# Reading a minibinder's interface, mutation by mutation

The target is a thiol-disulfide isomerase/thioredoxin from Cytophagales.

Target sequence: MKKNRIGFAVLMALALPWTALAQSAGKEFTVSGTVQNFKPGSKAYLETNEQLSRKLDSTQIDAEGKFTLKGRELNGGSFYKLNLANEQVSSLLVDGGENLTVTADAKDKSKLQVKGSVNMEFYPKIVEIDVMMREKHKAWQKRAAAAASKNDFKAGQAIDQEVVTENQKVIETVKAMIPQMGTSTVAMISLKYLDPKEHFDMYESLAQKMQQAGIKSKQAQAFINFVNMTKAETTAQANQVAIVEGALAPDVTLENAQGQPVSLSSLRGKYVLIDFWASWCGPCRQENPNVVRVYNKYKDKGFEVYSISLDDSRDKWLKAVQADGMIWTNVLGKKNGSAPVAQQYSIQVIPTTYLLDKEGKIIAKNLRGQALEQKLSEILDK

Starting binder: MSKEAMELKEEAEELMKIGDADEDYKDLFLASLDLQYGYDDEAESAAIKKAKKIVKKVKESLSQ

Computed backbone of the complex, before any changes:
């Protein structure tokens, strides 16, 4: 941190505006205690979660053992420290707006309890699970090393099975608790233990709840963005797997130049080149003469082309078909600004082509130039 | 939370604001979360180690 860069501007402003502005933002919370056996005049503090913590509020514990501390949460989910008489410290997970209650006993640190929020109800349970699993992993590592040093394959397999079983128990325990957490920060923390690839429905559910509740905190927005980006990656991977060699190409029915519906499946019995193109696509237009040549060579040997245009204008589409000599099956894949076939085939760039066998299974992708003719000669020349 | 964890969290959050880091947004978000919500020294140390790798990767891609 550059001390002097901030220090001069802060010194000019420290007498006045930045402290006042920070206090007007965010949501207030309170921490009220009823504690026993603390010395009269002892202080309670609310502190930042830094290693060298700063005191945000302080008060005296009164003769009845009562105190109230106040804070303001700016980010929608932060840790604070509750410090009782410099003798007992507790972490507080605060979203903003809570009225937390504390009980404690100076003679017995195990009696320190914080209540009054979903975060404080569930956060200690999540920490307990994590500590338990960390200790189990240490023990498993030690046992695995011993088994390896003795070449004890059976002991090693038993350890691996224990790890799987205990991890699954944690997943089920956490999964059962998360619905009870609502939109609290502890819900977001708890989802970290669930692989988003296997439990994405729970990630989406929390993001949806935050949006429906109108939560606009920095933390909630970051989480929602994470969910959206993860969803986009998962969708792209699924679509890519579905359109691969060996898979049956999804059937489509699109209109030709005469407005007649022509299905891709109507071409079964032939080797079919599916060609995604557009009249405005320079590389597509450059390849079209080669496709014409190849088509004329193999059309009588069981080869067909099914060209799907992504043009917005029917007139531009048909002019390009005529200009480039595209005498095979030509259909329009876009209507009223929508191209469902491009979504179905996950088309992100054109040209994109697929070569199909006689049963409609994909046998090659993006064959162009000499590679297209070479492949067809392997299949159709004898 | 240590000074090192705080600085690394701030750095990750600044990198999340850069448009060129869209593909790394997920990794930076998870790293920031781990740094912010570490419950003890051992959890924090693990979070720091992971976050340093992610931040280094993102910075190197931006300096191209």

Every structure and effect described here is a model's prediction, untested in the lab.

## Round 1: What does Y37A do?

The binder's Y37, on helix 2, rests against the target's F79, L93, T185 and I189, and hydrogen bonds to Q219 and the backbone of G77.

Prediction: The effect is neutral, and the starting design stays. A37 still touches target I189, and its backbone hydrogen bonds to target Y123. The binder shifts, bringing its Q36 against target F79, which may offset the missing ring.

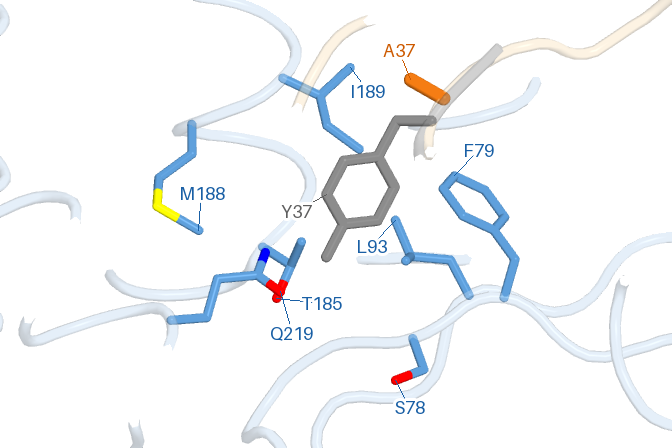
Y37A, with the old side chain in gray, the new one in orange, and target residues including F79, I189 and Q219 in blue. These views use one predicted model apiece and draw its polar contacts as dashes; the description keeps to bonds found in a majority of the models.

## Round 2: How does D40E fare?

D40, in a binder loop, forms a salt bridge with target R134. Glutamate keeps the charge and adds a carbon.

Prediction: The effect is strongly negative, and D40 stays. The variant cannot be placed reliably on the target, so no contacts explain the loss. Charge alone seems insufficient here.

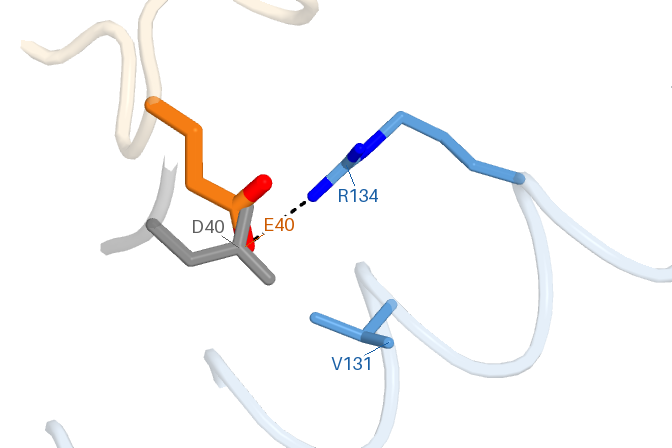
D40E beside target V131 and R134.

## Round 3: What happens with F29Y?

This mutation adds a hydroxyl to the binder's F29, which sits on helix 2 against target A222, F223 and F226.

Prediction: Negative, so F29 remains. The binding geometry becomes uncertain, perhaps because a polar hydroxyl is costly to bury among nonpolar neighbors.

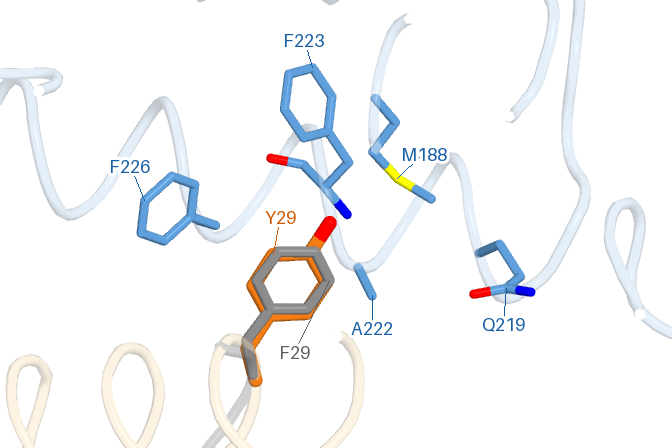
F29Y laid onto the earlier design's pose, near target A222, F223 and F226.

## Round 4: What does Y39P change?

The binder's loop residue Y39 lies against target V127, D130 and V131, with hydrogen bonds to D130 and R134.

Prediction: The mutation comes out neutral and is not kept. P39 touches only target V127. As the binder shifts, its E42 stops packing against target R134 and its D22 meets target M229. The tyrosine's hydrogen bonds appear dispensable.

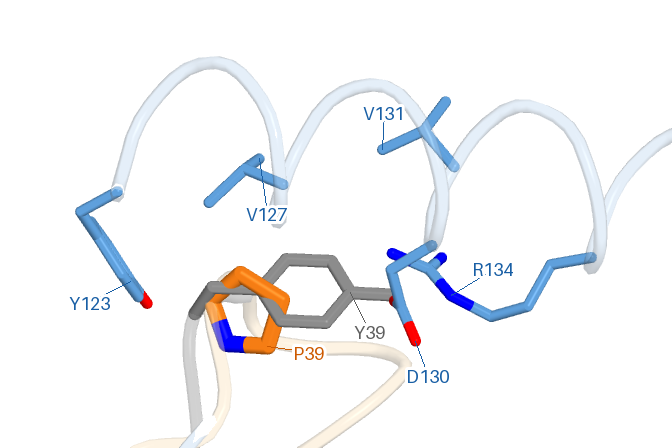
Y39P with target V127, D130, V131 and R134.

## Round 5: What about L30H?

The binder's L30, on helix 2, only grazes target F226. Histidine puts a polar ring in its place.

Prediction: A large negative effect leaves the starting design in front. No dependable bound arrangement emerges; one possibility is that this spot needs a more hydrophobic side chain.

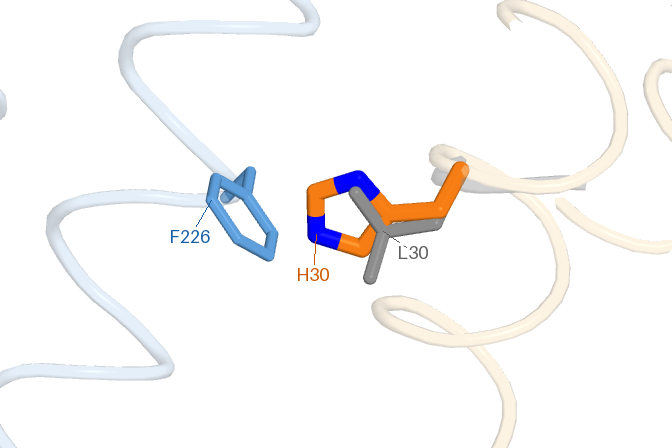
L30H laid onto the earlier design's pose, beside target F226.

## Round 6: How does Y37F compare?

Phenylalanine removes the hydroxyl of binder Y37, a hydrogen-bond partner for target G77 and Q219. It retains the ring that meets target F79, L93, T185 and I189.

Prediction: The effect is negative, and Y37 stays. The binder's placement is now unclear. Lost hydrogen bonds cannot be the whole story, since alanine is tolerated. Perhaps a buried ring needs its polar anchor, while a small residue lets the binder resettle.

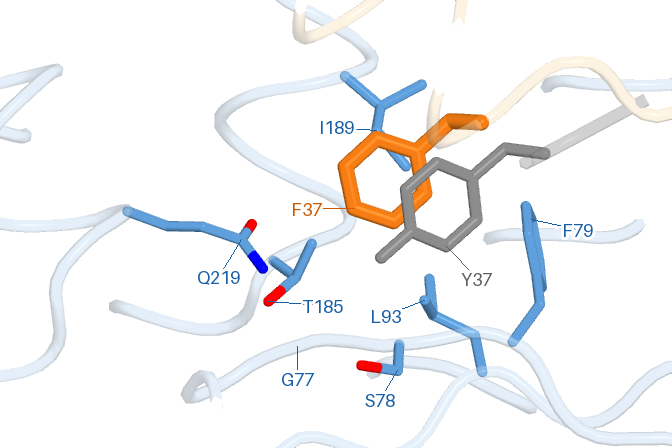
Y37F among target G77, F79, L93, I189 and Q219.

## Round 7: What do A21D and L30W do together?

The binder's loop residue A21 has no lasting contact with the target, and its L30 just brushes target F226.

Prediction: The effect is strongly positive, making this the best design so far. D21 makes no stable contact, while W30 nestles against target L191, K192, Y203 and F226. The binder shifts: its D22 reaches target M229, its Y25 hydrogen bonds to the backbone of target A222, and its F29 replaces its L33 against target M188.

Tryptophan's broad ring plausibly fills a largely hydrophobic site that leucine and histidine cannot span. Neither mutation is tried alone, however, so the gain belongs to the pair.

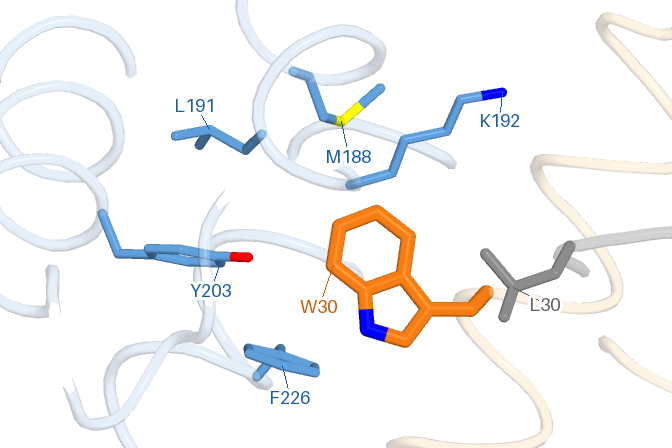
L30W with target M188, L191, K192, Y203 and F226.

## Round 8: What is the effect of S2N?

S2, at the binder's N-terminal end, makes only glancing contact with target Q51.

Prediction: Neutral, so S2 is retained. N2 sits more fully against target Q51, but this small polar contact seems to add little.

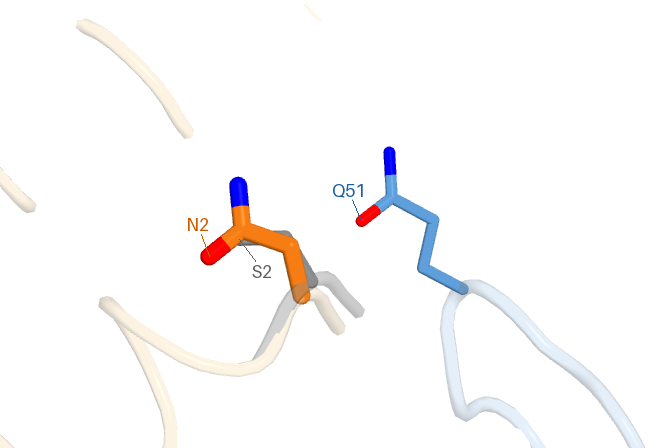
S2N next to target Q51.

## Round 9: How does D22V fare?

In the best design so far, D22 on binder helix 2 leans against target M229. Valine replaces its charge with a nonpolar branch.

Prediction: The effect is positive, and V22 is carried forward. It contacts target M229, T230 and E233. Valine probably suits the methionine better and avoids placing a negative charge near the glutamate.

Nearby, binder E23 no longer sits close to the like-charged target E233. The gain comes despite binder K26 losing its salt bridge to that glutamate, and binder F29 losing contact with target F226.

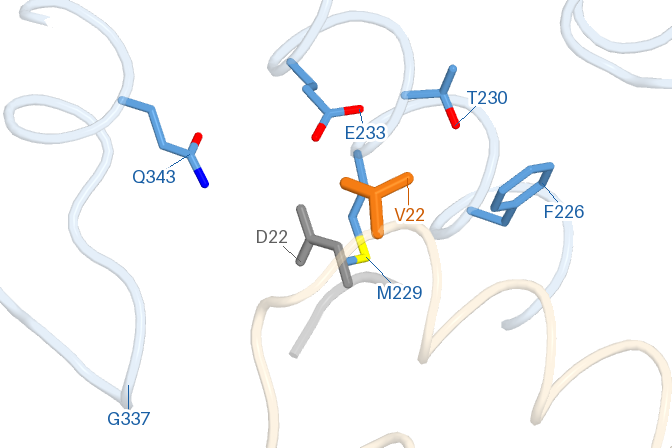
D22V with target F226, M229, T230 and E233.

## Round 10: What happens with G19V?

G19 lies in a binder loop and has no consistent contact with the target.

Prediction: A positive effect puts V19 into the best design so far. It only skims target M229, so contacts do not explain the gain. Valine might stiffen the loop.

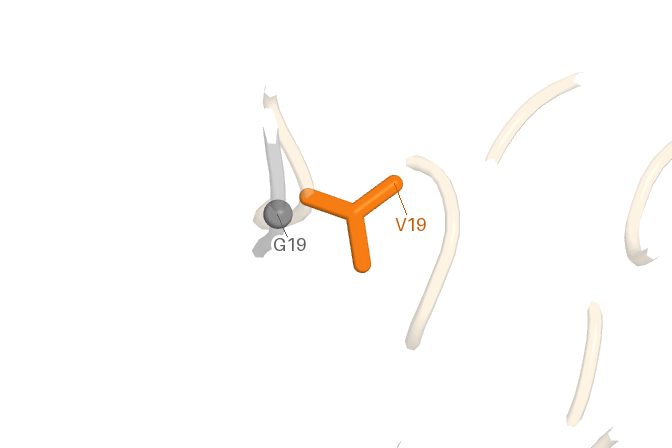
G19V, with no target residue close enough to be drawn.

## Round 11: What do M16R and Y25F do together?

M16, on binder helix 1, lightly touches target A222. Y25, on helix 2, lies against target N225, F226 and M229, and hydrogen bonds to N225 and the backbone of A222.

Prediction: The pair has a strongly negative effect and is dropped. R16 and F25 both pack against target A222, and binder L33 gains target I189. F25 keeps the ring's other contacts but loses the hydrogen bonds. That loss or the new charge could be responsible; this round cannot separate them.

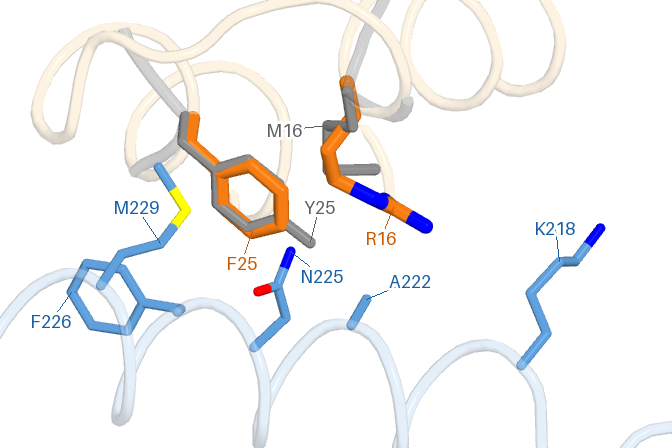
M16R and Y25F near target K218, A222, N225, F226 and M229.

## Round 12: How do V22P and Y39P combine?

Binder V22 now touches target F226, M229, T230 and E233. Binder Y39 still covers target V127, D130 and V131, and hydrogen bonds to D130 and R134.

Prediction: The combined effect is negative, and neither proline is kept. P22 only brushes target M229 and E233, P39 holds just V127, and binder E23 again approaches the like-charged target E233. Y39P alone is neutral in the starting design, so suspicion falls on V22P, which loses packing and may disturb its helix.

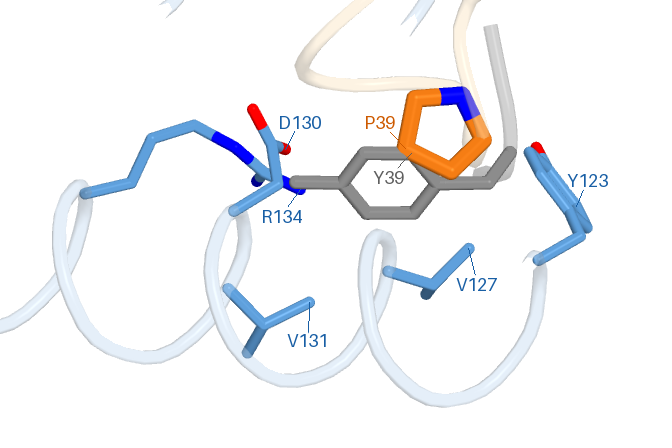
Y39P beside target V127, D130, V131 and R134.

## Round 13: What does Y39H change?

Histidine offers a smaller ring where binder Y39 meets target V127, D130, V131 and R134.

Prediction: The effect is neutral, so Y39 stays. H39 touches target V127 and D130 and keeps the hydrogen bond to D130. As with proline alone, the result suggests a tolerant position.

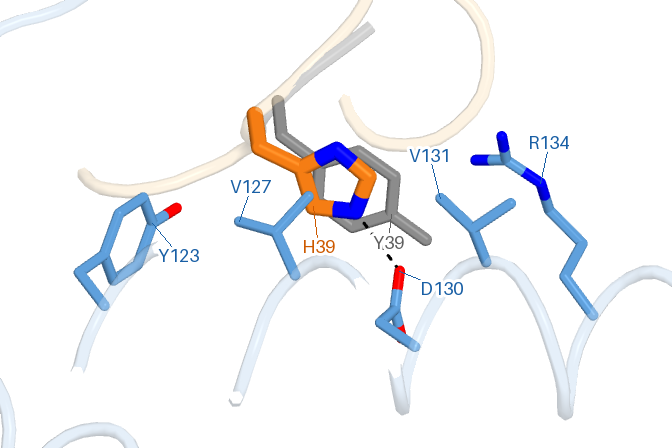
Y39H with target V127, D130, V131 and R134.

## Round 14: What about A43W?

A43, on binder helix 3, makes only faint contact with target R134.

Prediction: This mutation is neutral and is not carried forward. W43 reaches target D130 and K192, binder Y39 packs against target R134, and binder E42 is no longer near the like-charged target E135. A large ring may gain little among these charged side chains.

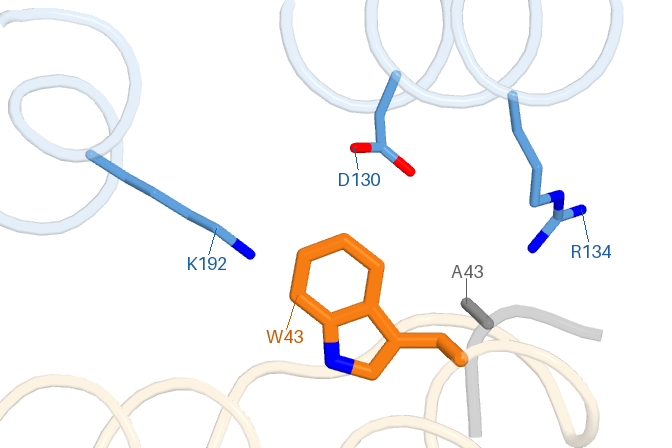
A43W near target D130, R134 and K192.

## What does this target want?

The best design overall comes from round 10 and carries G19V, A21D, D22V and L30W. Relative to the start, their predicted effect is strongly positive.

Final binder: MSKEAMELKEEAEELMKIVDDVEDYKDLFWASLDLQYGYDDEAESAAIKKAKKIVKKVKESLSQ

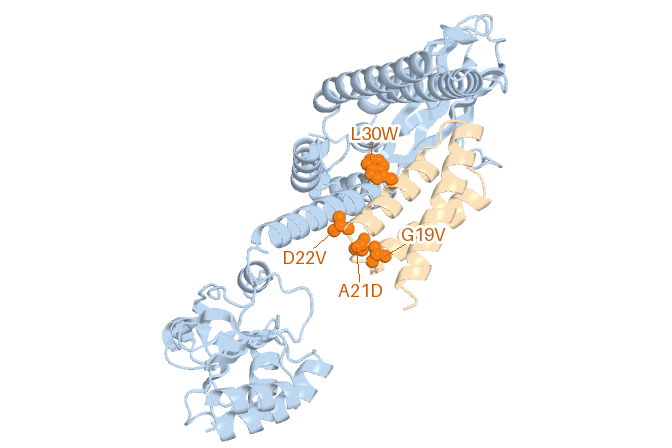
The final complex, with the target in pale blue, the binder in pale orange, and side chains that differ from the start as orange spheres.

The predictions favor an interface carried by binder helix 2. They prefer nonpolar valine at 22 beside target M229, phenylalanine at 29 against target F223, and tryptophan at 30 against target L191, K192 and Y203, the last assessed only alongside A21D. Tyrosines at 25 and 37 combine packing with hydrogen bonds, although 37 also accepts alanine.

In the binder's loops, the predictions favor valine over glycine at 19 and a short acidic side chain at 40, paired with target R134. Position 39 is forgiving, and the extra contacts at 2 and 43 bring no clear benefit.

The models argue against a hydroxyl on the ring at 29, histidine at 30, phenylalanine at 37 and glutamate at 40. They also disfavor M16R combined with Y25F, and probably proline at 22.